# A nanobody against a DUF2799 domain-containing protein

The target is a DUF2799 domain-containing protein from Pseudomonadota.

Target sequence: MNIWRCLQLILMVSVLSACSAMSDKECLQADWSTVGQLDAEQGRVSATRLEKYYRSCADVSVVPDKTQYEQGYQQGLQQFCTQSKGYYFGLHGGQYKGTCHTPATDEASFMSGYQPATERYKLERRVDELERLIAKEQTRFLHRRPLRVNSAEHAARDALQTHEHYQALFWLRMERQDVLQALRQWETTHQTLMDAIHGQPQ

Starting nanobody, numbered sequentially rather than by an antibody scheme: QVQLQESGGGLVQAGGSLRLSCTTSGFTNSNYSVSWFRQAPGEEREFVGRIIADLDVKRYADSVKGRFTISRDNAKNTFYLQMNSLKTEDTAVYYCAAFDNGTIPAYWGQGTQVTVSS

All structures and outcomes described here are predicted by a model, and none comes from an experiment.

## The CDR loops and the target's charged residues

Round 1 applies S33G+R50E+L55F to the starting nanobody, and computed binding goes down sharply. Beforehand, S33 in CDR1 forms a hydrogen bond with the target's E175. In CDR2, R50 makes a salt bridge with the target's D178, and L55 lies against its K122, L123 and R126. Afterward, the model cannot place the nanobody with any confidence. Putting a glutamate opposite D178 would turn attraction into repulsion, which is a plausible cause, but the lost serine hydroxyl and the bulkier phenylalanine may also contribute. The starting sequence remains the working design.

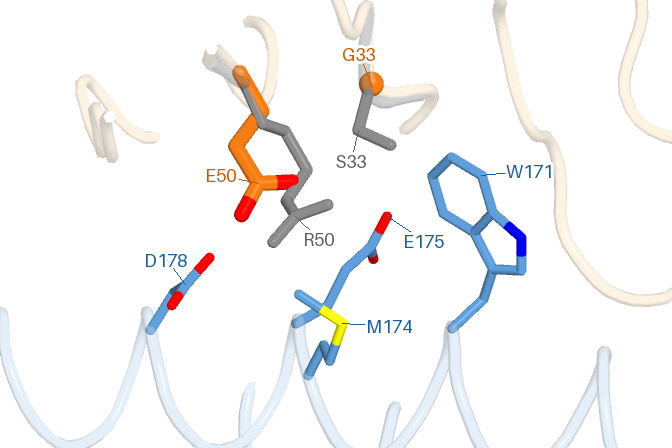
R50E and S33G laid onto the earlier design's pose, with old side chains in gray, new ones in orange, and the target's W171, M174, E175 and D178 in blue. Dashes in these pictures mark polar contacts in a single prediction; a bond that most other predictions lack is treated as absent in the text.

Round 2 makes the single change A106S in CDR3, and the nanobody is more likely to bind, by the model. Neither alanine nor serine keeps a steady contact with the target here, so no direct interaction explains the gain. Elsewhere, the binder's F47 meets the target's W171 and its R59 reaches the target's M174, while its V57 and F99 lose their hold on the target's A182 and L172, respectively. A106S joins the working design.

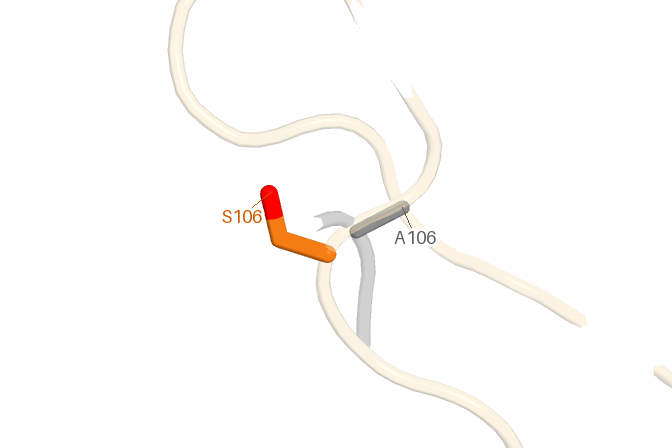
A106S, with the old binder laid onto the new pose and no target residue near enough to draw.

With N31R in round 3, computed binding goes down. This CDR1 asparagine rests against the target's R126 and shares a backbone hydrogen bond with it. Arginine gives up those contacts for a salt bridge to the target's E129. The new charge pair apparently does not repay the loss in this setting, and the change is dropped.

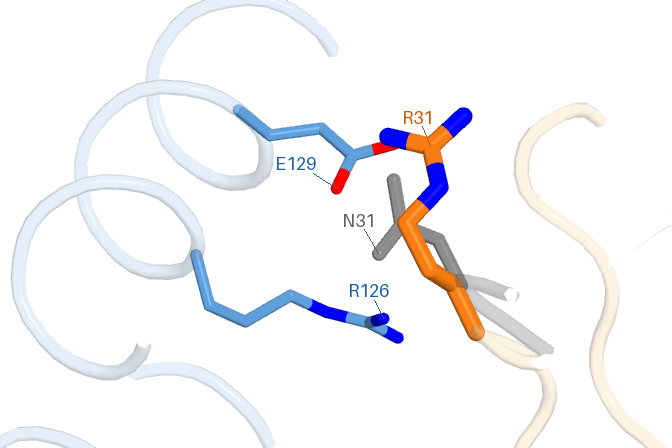
N31R beside the target's R126 and E129.

Round 4 tries D56G in CDR2, which leaves computed binding about the same. Position 56 has no lasting contact with the target as either aspartate or glycine, consistent with a side chain that contributes little to recognition. The working design keeps D56.

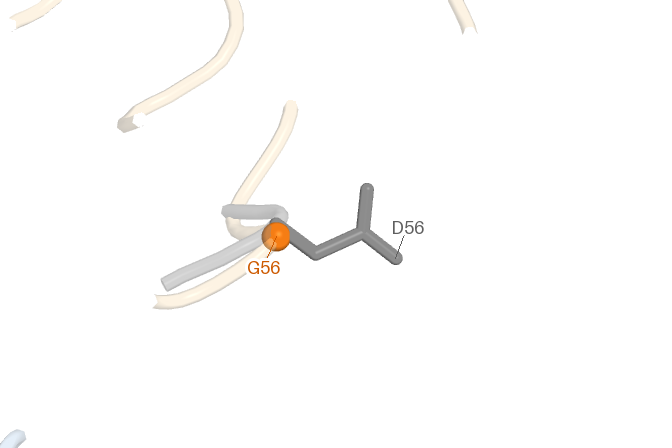
D56G, with no target residue close enough to be shown.

Round 5 combines N31R+N101L, and computed binding goes up. The binder's R31 again trades the asparagine's contacts for a salt bridge with the target's E129, and it sits near the like charge of the target's R126. In CDR3, N101 only grazes the target's L133 and L172, whereas leucine settles against L133 and R126. A nonpolar side chain suits this spot, since it can lie along both another leucine and the hydrocarbon stem of an arginine.

Other contacts adjust too. The binder's D54 gains a salt bridge to the target's R126, and its S35 and R50 meet the target's W171 and M174, respectively. The binder's S33 loses its hydrogen bond to the target's E175, while F47 and L55 part from the target's W171 and L123. Because N31R alone lowers computed binding, the reversal points to N101L, although the leucine is not tested without the arginine. Both changes are carried forward.

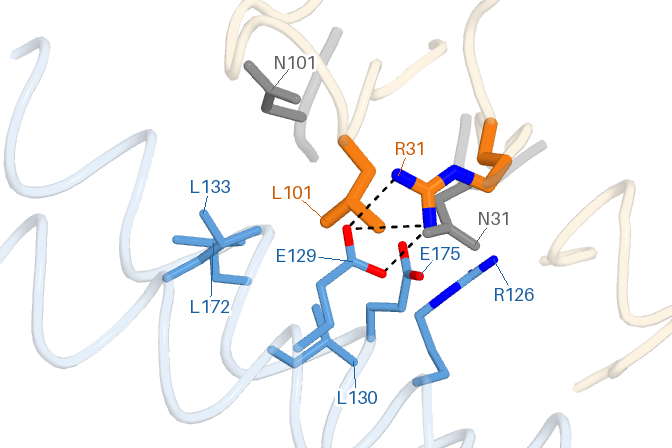
N101L and N31R among the target's R126, E129, L130, L133, L172 and E175.

## Around the target's R126 and A168

Round 6 introduces R31S+I104L+S106D, giving a variant that is less likely to bind, by the model. Serine at position 31 loses the salt bridge to the target's E129 and only brushes its R126. In CDR3, L104 keeps the isoleucine's contact with the target's A168 and adds L172. The binder's S106 by now leans on the target's W171, and aspartate in its place lies against and hydrogen-bonds to both W171 and Q167. The lost salt bridge may outweigh these additions, though this round cannot separate the changes. None is kept.

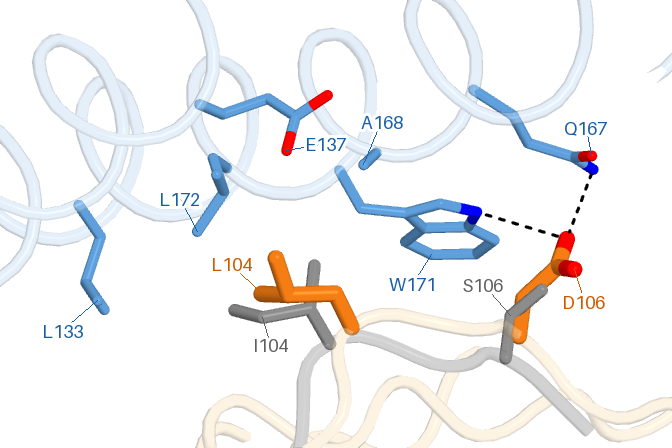
I104L and S106D with nearby target residues, including Q167, A168, W171 and L172.

In round 7, R31K+D54G sends computed binding far down. Lysine preserves the positive charge at position 31, yet it makes no salt bridge with the target's E129 and scarcely reaches R126. Glycine at position 54 removes the CDR2 carboxylate that pairs with R126. New contacts from the binder's L55 and I104 to the target's L123 and E164 do not compensate. The likely reading is that these neighboring charge pairs help hold this side of the interface, with the share of each unknown. R31 and D54 stay.

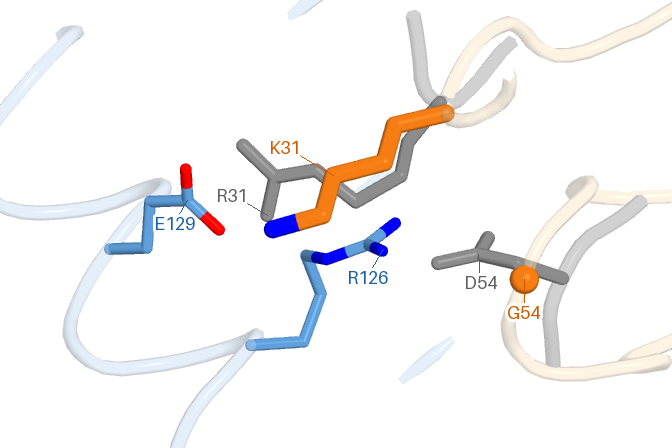
R31K and D54G near the target's R126 and E129.

Round 8 takes I104L alone, and computed binding is essentially unchanged. Both isomers rest on the target's A168, and the binder's S106 gains a hydrogen bond to the target's W171. The site seems to accept either branched hydrocarbon, which makes I104L an unlikely sole cause of the decline in round 6. The working design retains isoleucine.

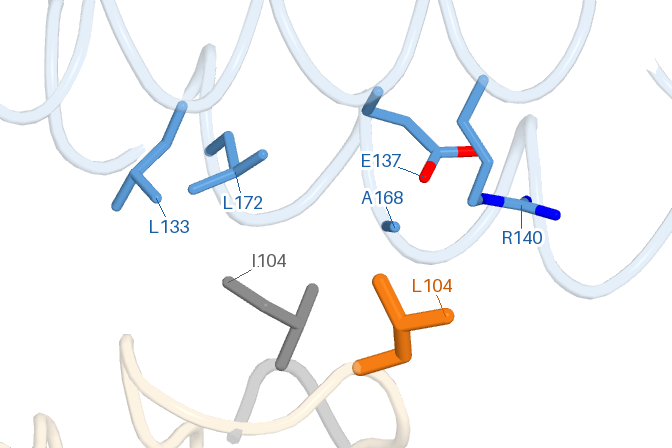
I104L with the target's L133, E137, R140, A168 and L172.

After S30D in round 9, the nanobody is about as likely to bind as before, by the model. This CDR1 position makes no stable contact with the target in either form. The hydrogen bond from the binder's S106 to the target's W171 appears again, with no evident benefit, and the change is not adopted in this round.

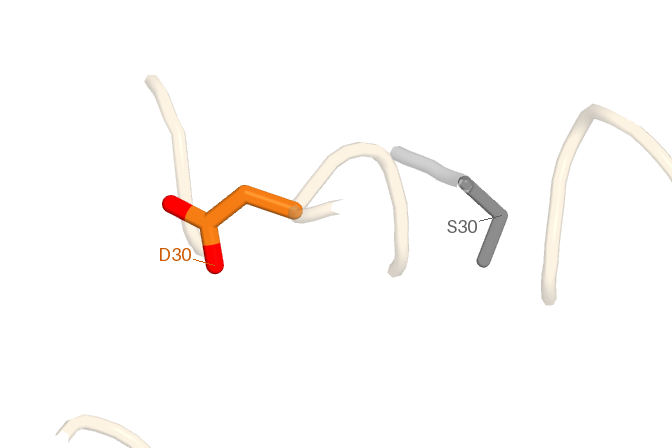
S30D, with the old binder laid onto the new pose and no target residue within drawing distance.

## The target's W171 to D178 stretch and the edges of the interface

Round 10 brings R50L+L55K+F99Y, and computed binding goes down steeply. In the working design, R50 touches the target's M174 and pairs with its D178, L55 lies along the target's K122 and R126, and F99 in CDR3 sits against the target's W171 and L172. The variant has no reliably predicted placement, so any explanation rests on the old contacts. Leucine cannot form the salt bridge, lysine brings positive charge toward basic residues, and tyrosine adds a hydroxyl to a nonpolar contact. Any of these could matter, and all are discarded.

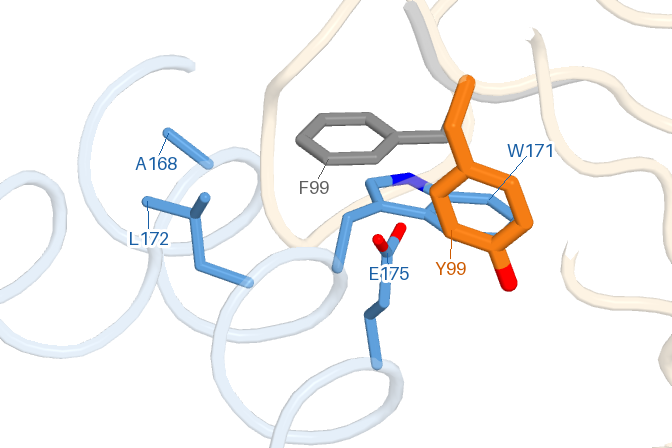
F99Y laid onto the earlier design's pose, beside the target's A168, W171, L172 and E175.

Round 11 tests S30D+A53V+G102D, one change in each CDR, and the model finds the result more likely to bind. None of these positions holds a steady contact with the target before or after, and the binder's V57 loses its contact with the target's D178. The contacts therefore do not explain the gain. S30D alone has little effect in round 9, which suggests a role for A53V, G102D or the combination, perhaps through loop shape or overall charge. All three enter the working design.

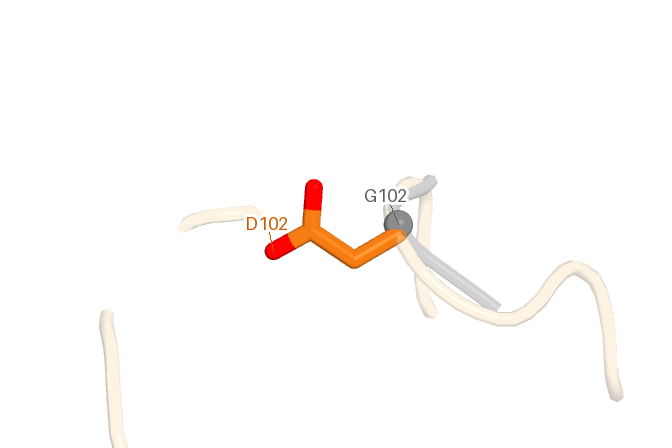
G102D, with no target residue near enough to appear.

Round 12 repeats D56G on this new background, and computed binding again holds level. Neither residue engages the target, and the return of the contact between the binder's V57 and the target's D178 makes no discernible difference. D56 is retained.

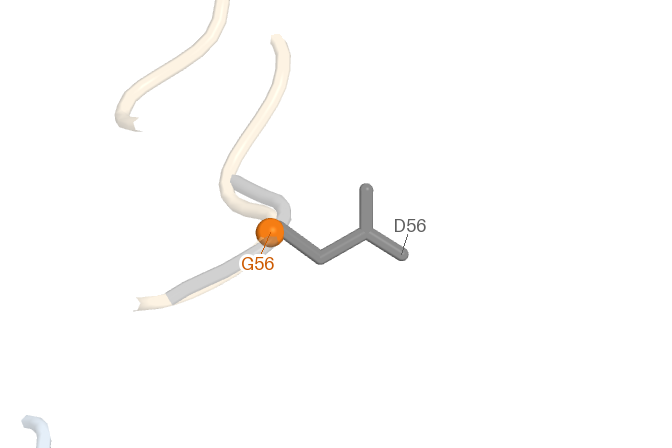
D56G in round 12, with no target residue close enough to draw.

The pair D54W+S106D in round 13 makes the nanobody far less likely to bind, by the model. Before the change, D54 forms its salt bridge with the target's R126, and S106 rests on the target's W171. Afterward, the model settles on no trustworthy arrangement of the complex. Tryptophan both removes the negative charge and demands much more room. Round 7 also loses D54 and declines sharply, so suspicion falls on that position, although neither round isolates it. The working design stands.

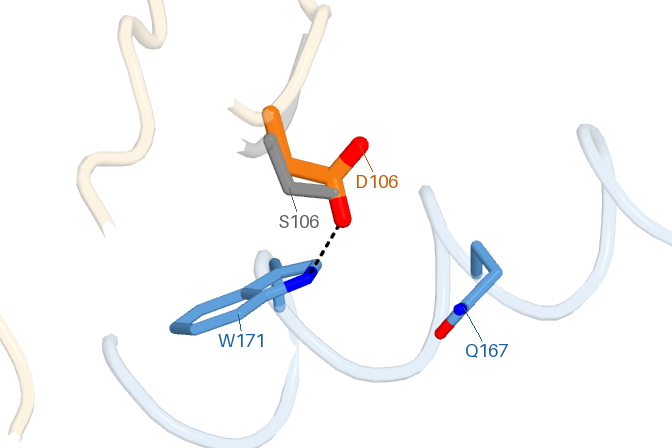
S106D next to the target's Q167 and W171.

Round 14 applies R50I+F99Y+I104T, and computed binding goes down by a wide margin. The nanobody shifts to a different part of the target. Binder position 50 leaves the target's M174 and D178 for A155, A156 and A159, while position 99 leaves W171 and L172 for A152, E153 and A156. Threonine at 104 loses the target's A168 and finds no steady partner. The binder's S35, A97 and S106 all release the target's W171. As in rounds 1 and 10, replacing R50 accompanies loss of the original pose, which suggests an anchoring role, but F99Y is also shared with round 10. The changes are set aside.

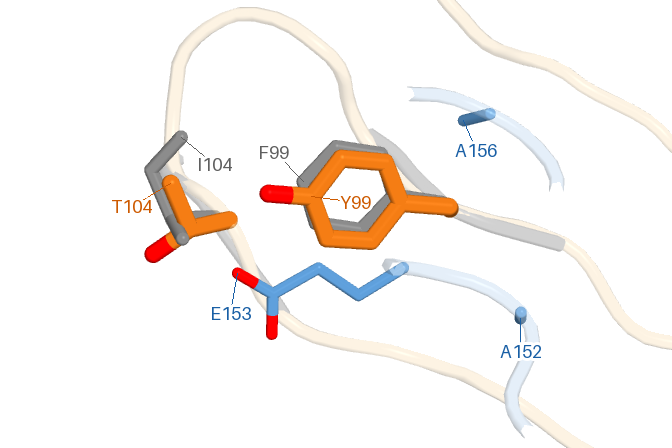
F99Y and I104T, with the old binder laid onto the new pose, near the target's A152, E153 and A156.

Round 15 isolates S106D, and computed binding stays about where it is. Serine touches the target's W171, whereas aspartate touches and hydrogen-bonds to both W171 and Q167. The binder's V57 also regains the target's D178. The added bonds may only offset the cost of stripping water from a carboxylate. This result strengthens the case against D54W in round 13 and, less directly, against R31S in round 6. Serine stays in the working design.

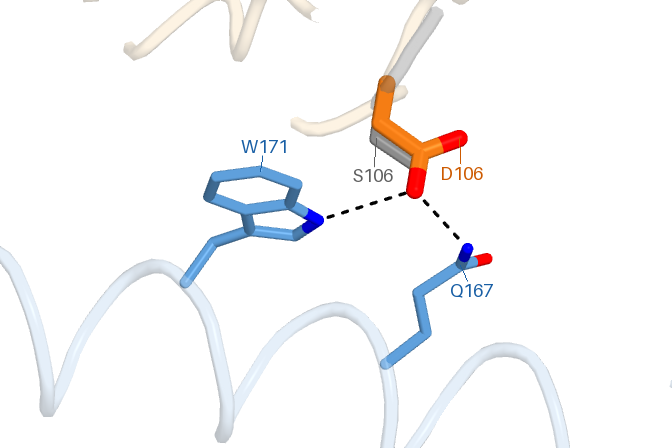
S106D on its own, with the target's Q167 and W171.

With S33R+F99M in round 16, the nanobody is less likely to bind, by the model. S33 has only a glancing contact with the target's E175, and arginine turns this into a salt bridge. Methionine at 99, however, keeps none of the phenylalanine's contacts with the target's W171 and L172. The binder's S35 and A97 also lose W171 and its R50 loses the target's M174, although V57 recovers the target's D178. The salt bridge seems not to make up for the loosened packing, which could stem from the missing ring, the larger residue at 33, or both. Neither change is kept.

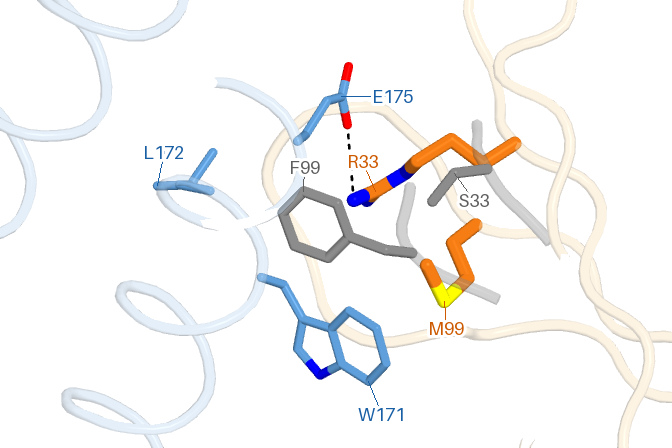
F99M and S33R with the target's W171, L172 and E175.

## The interface as a whole

The best design overall is the working design from round 11, which carries S30D+N31R+A53V+N101L+G102D+A106S. By the model, it is far more likely to bind than the starting nanobody, and its interface is predicted with confidence.

Final sequence: QVQLQESGGGLVQAGGSLRLSCTTSGFTNDRYSVSWFRQAPGEEREFVGRIIVDLDVKRYADSVKGRFTISRDNAKNTFYLQMNSLKTEDTAVYYCAAFDLDTIPSYWGQGTQVTVSS

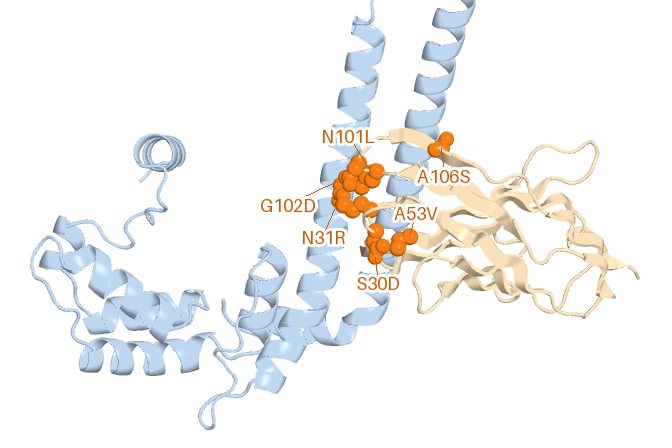
The whole final complex, with the target in pale blue, the binder in pale orange, and side chains that differ from the start as orange spheres.

The predictions favor a binder that surrounds the target's W171. Here S35, A97, F99 and S106 do so together with the framework's F37 and W108. Phenylalanine is the best-supported choice at 99, although its alternatives appear only alongside other changes. Aliphatic side chains suit the flanks: leucine at 101 against the target's R126 and L133, leucine at 55 along its K122 and R126, and isoleucine or leucine at 104 on its A168.

They also favor complementary charges around this packing. The binder's R50 and R59 pair with the target's D178, and its D54 pairs with the target's R126. Arginine at 31 reaches the target's E129, but is favored only in designs that also carry L101.

The changes to avoid are those that give up R50, D54 or F99, since computed binding goes down in every combination that does so. Extra polar contacts are no assurance of a predicted gain, as S106D and N31R each show when tried alone. Loop positions with no steady contact still deserve attention, because changes there can raise computed binding in ways the contacts do not reveal.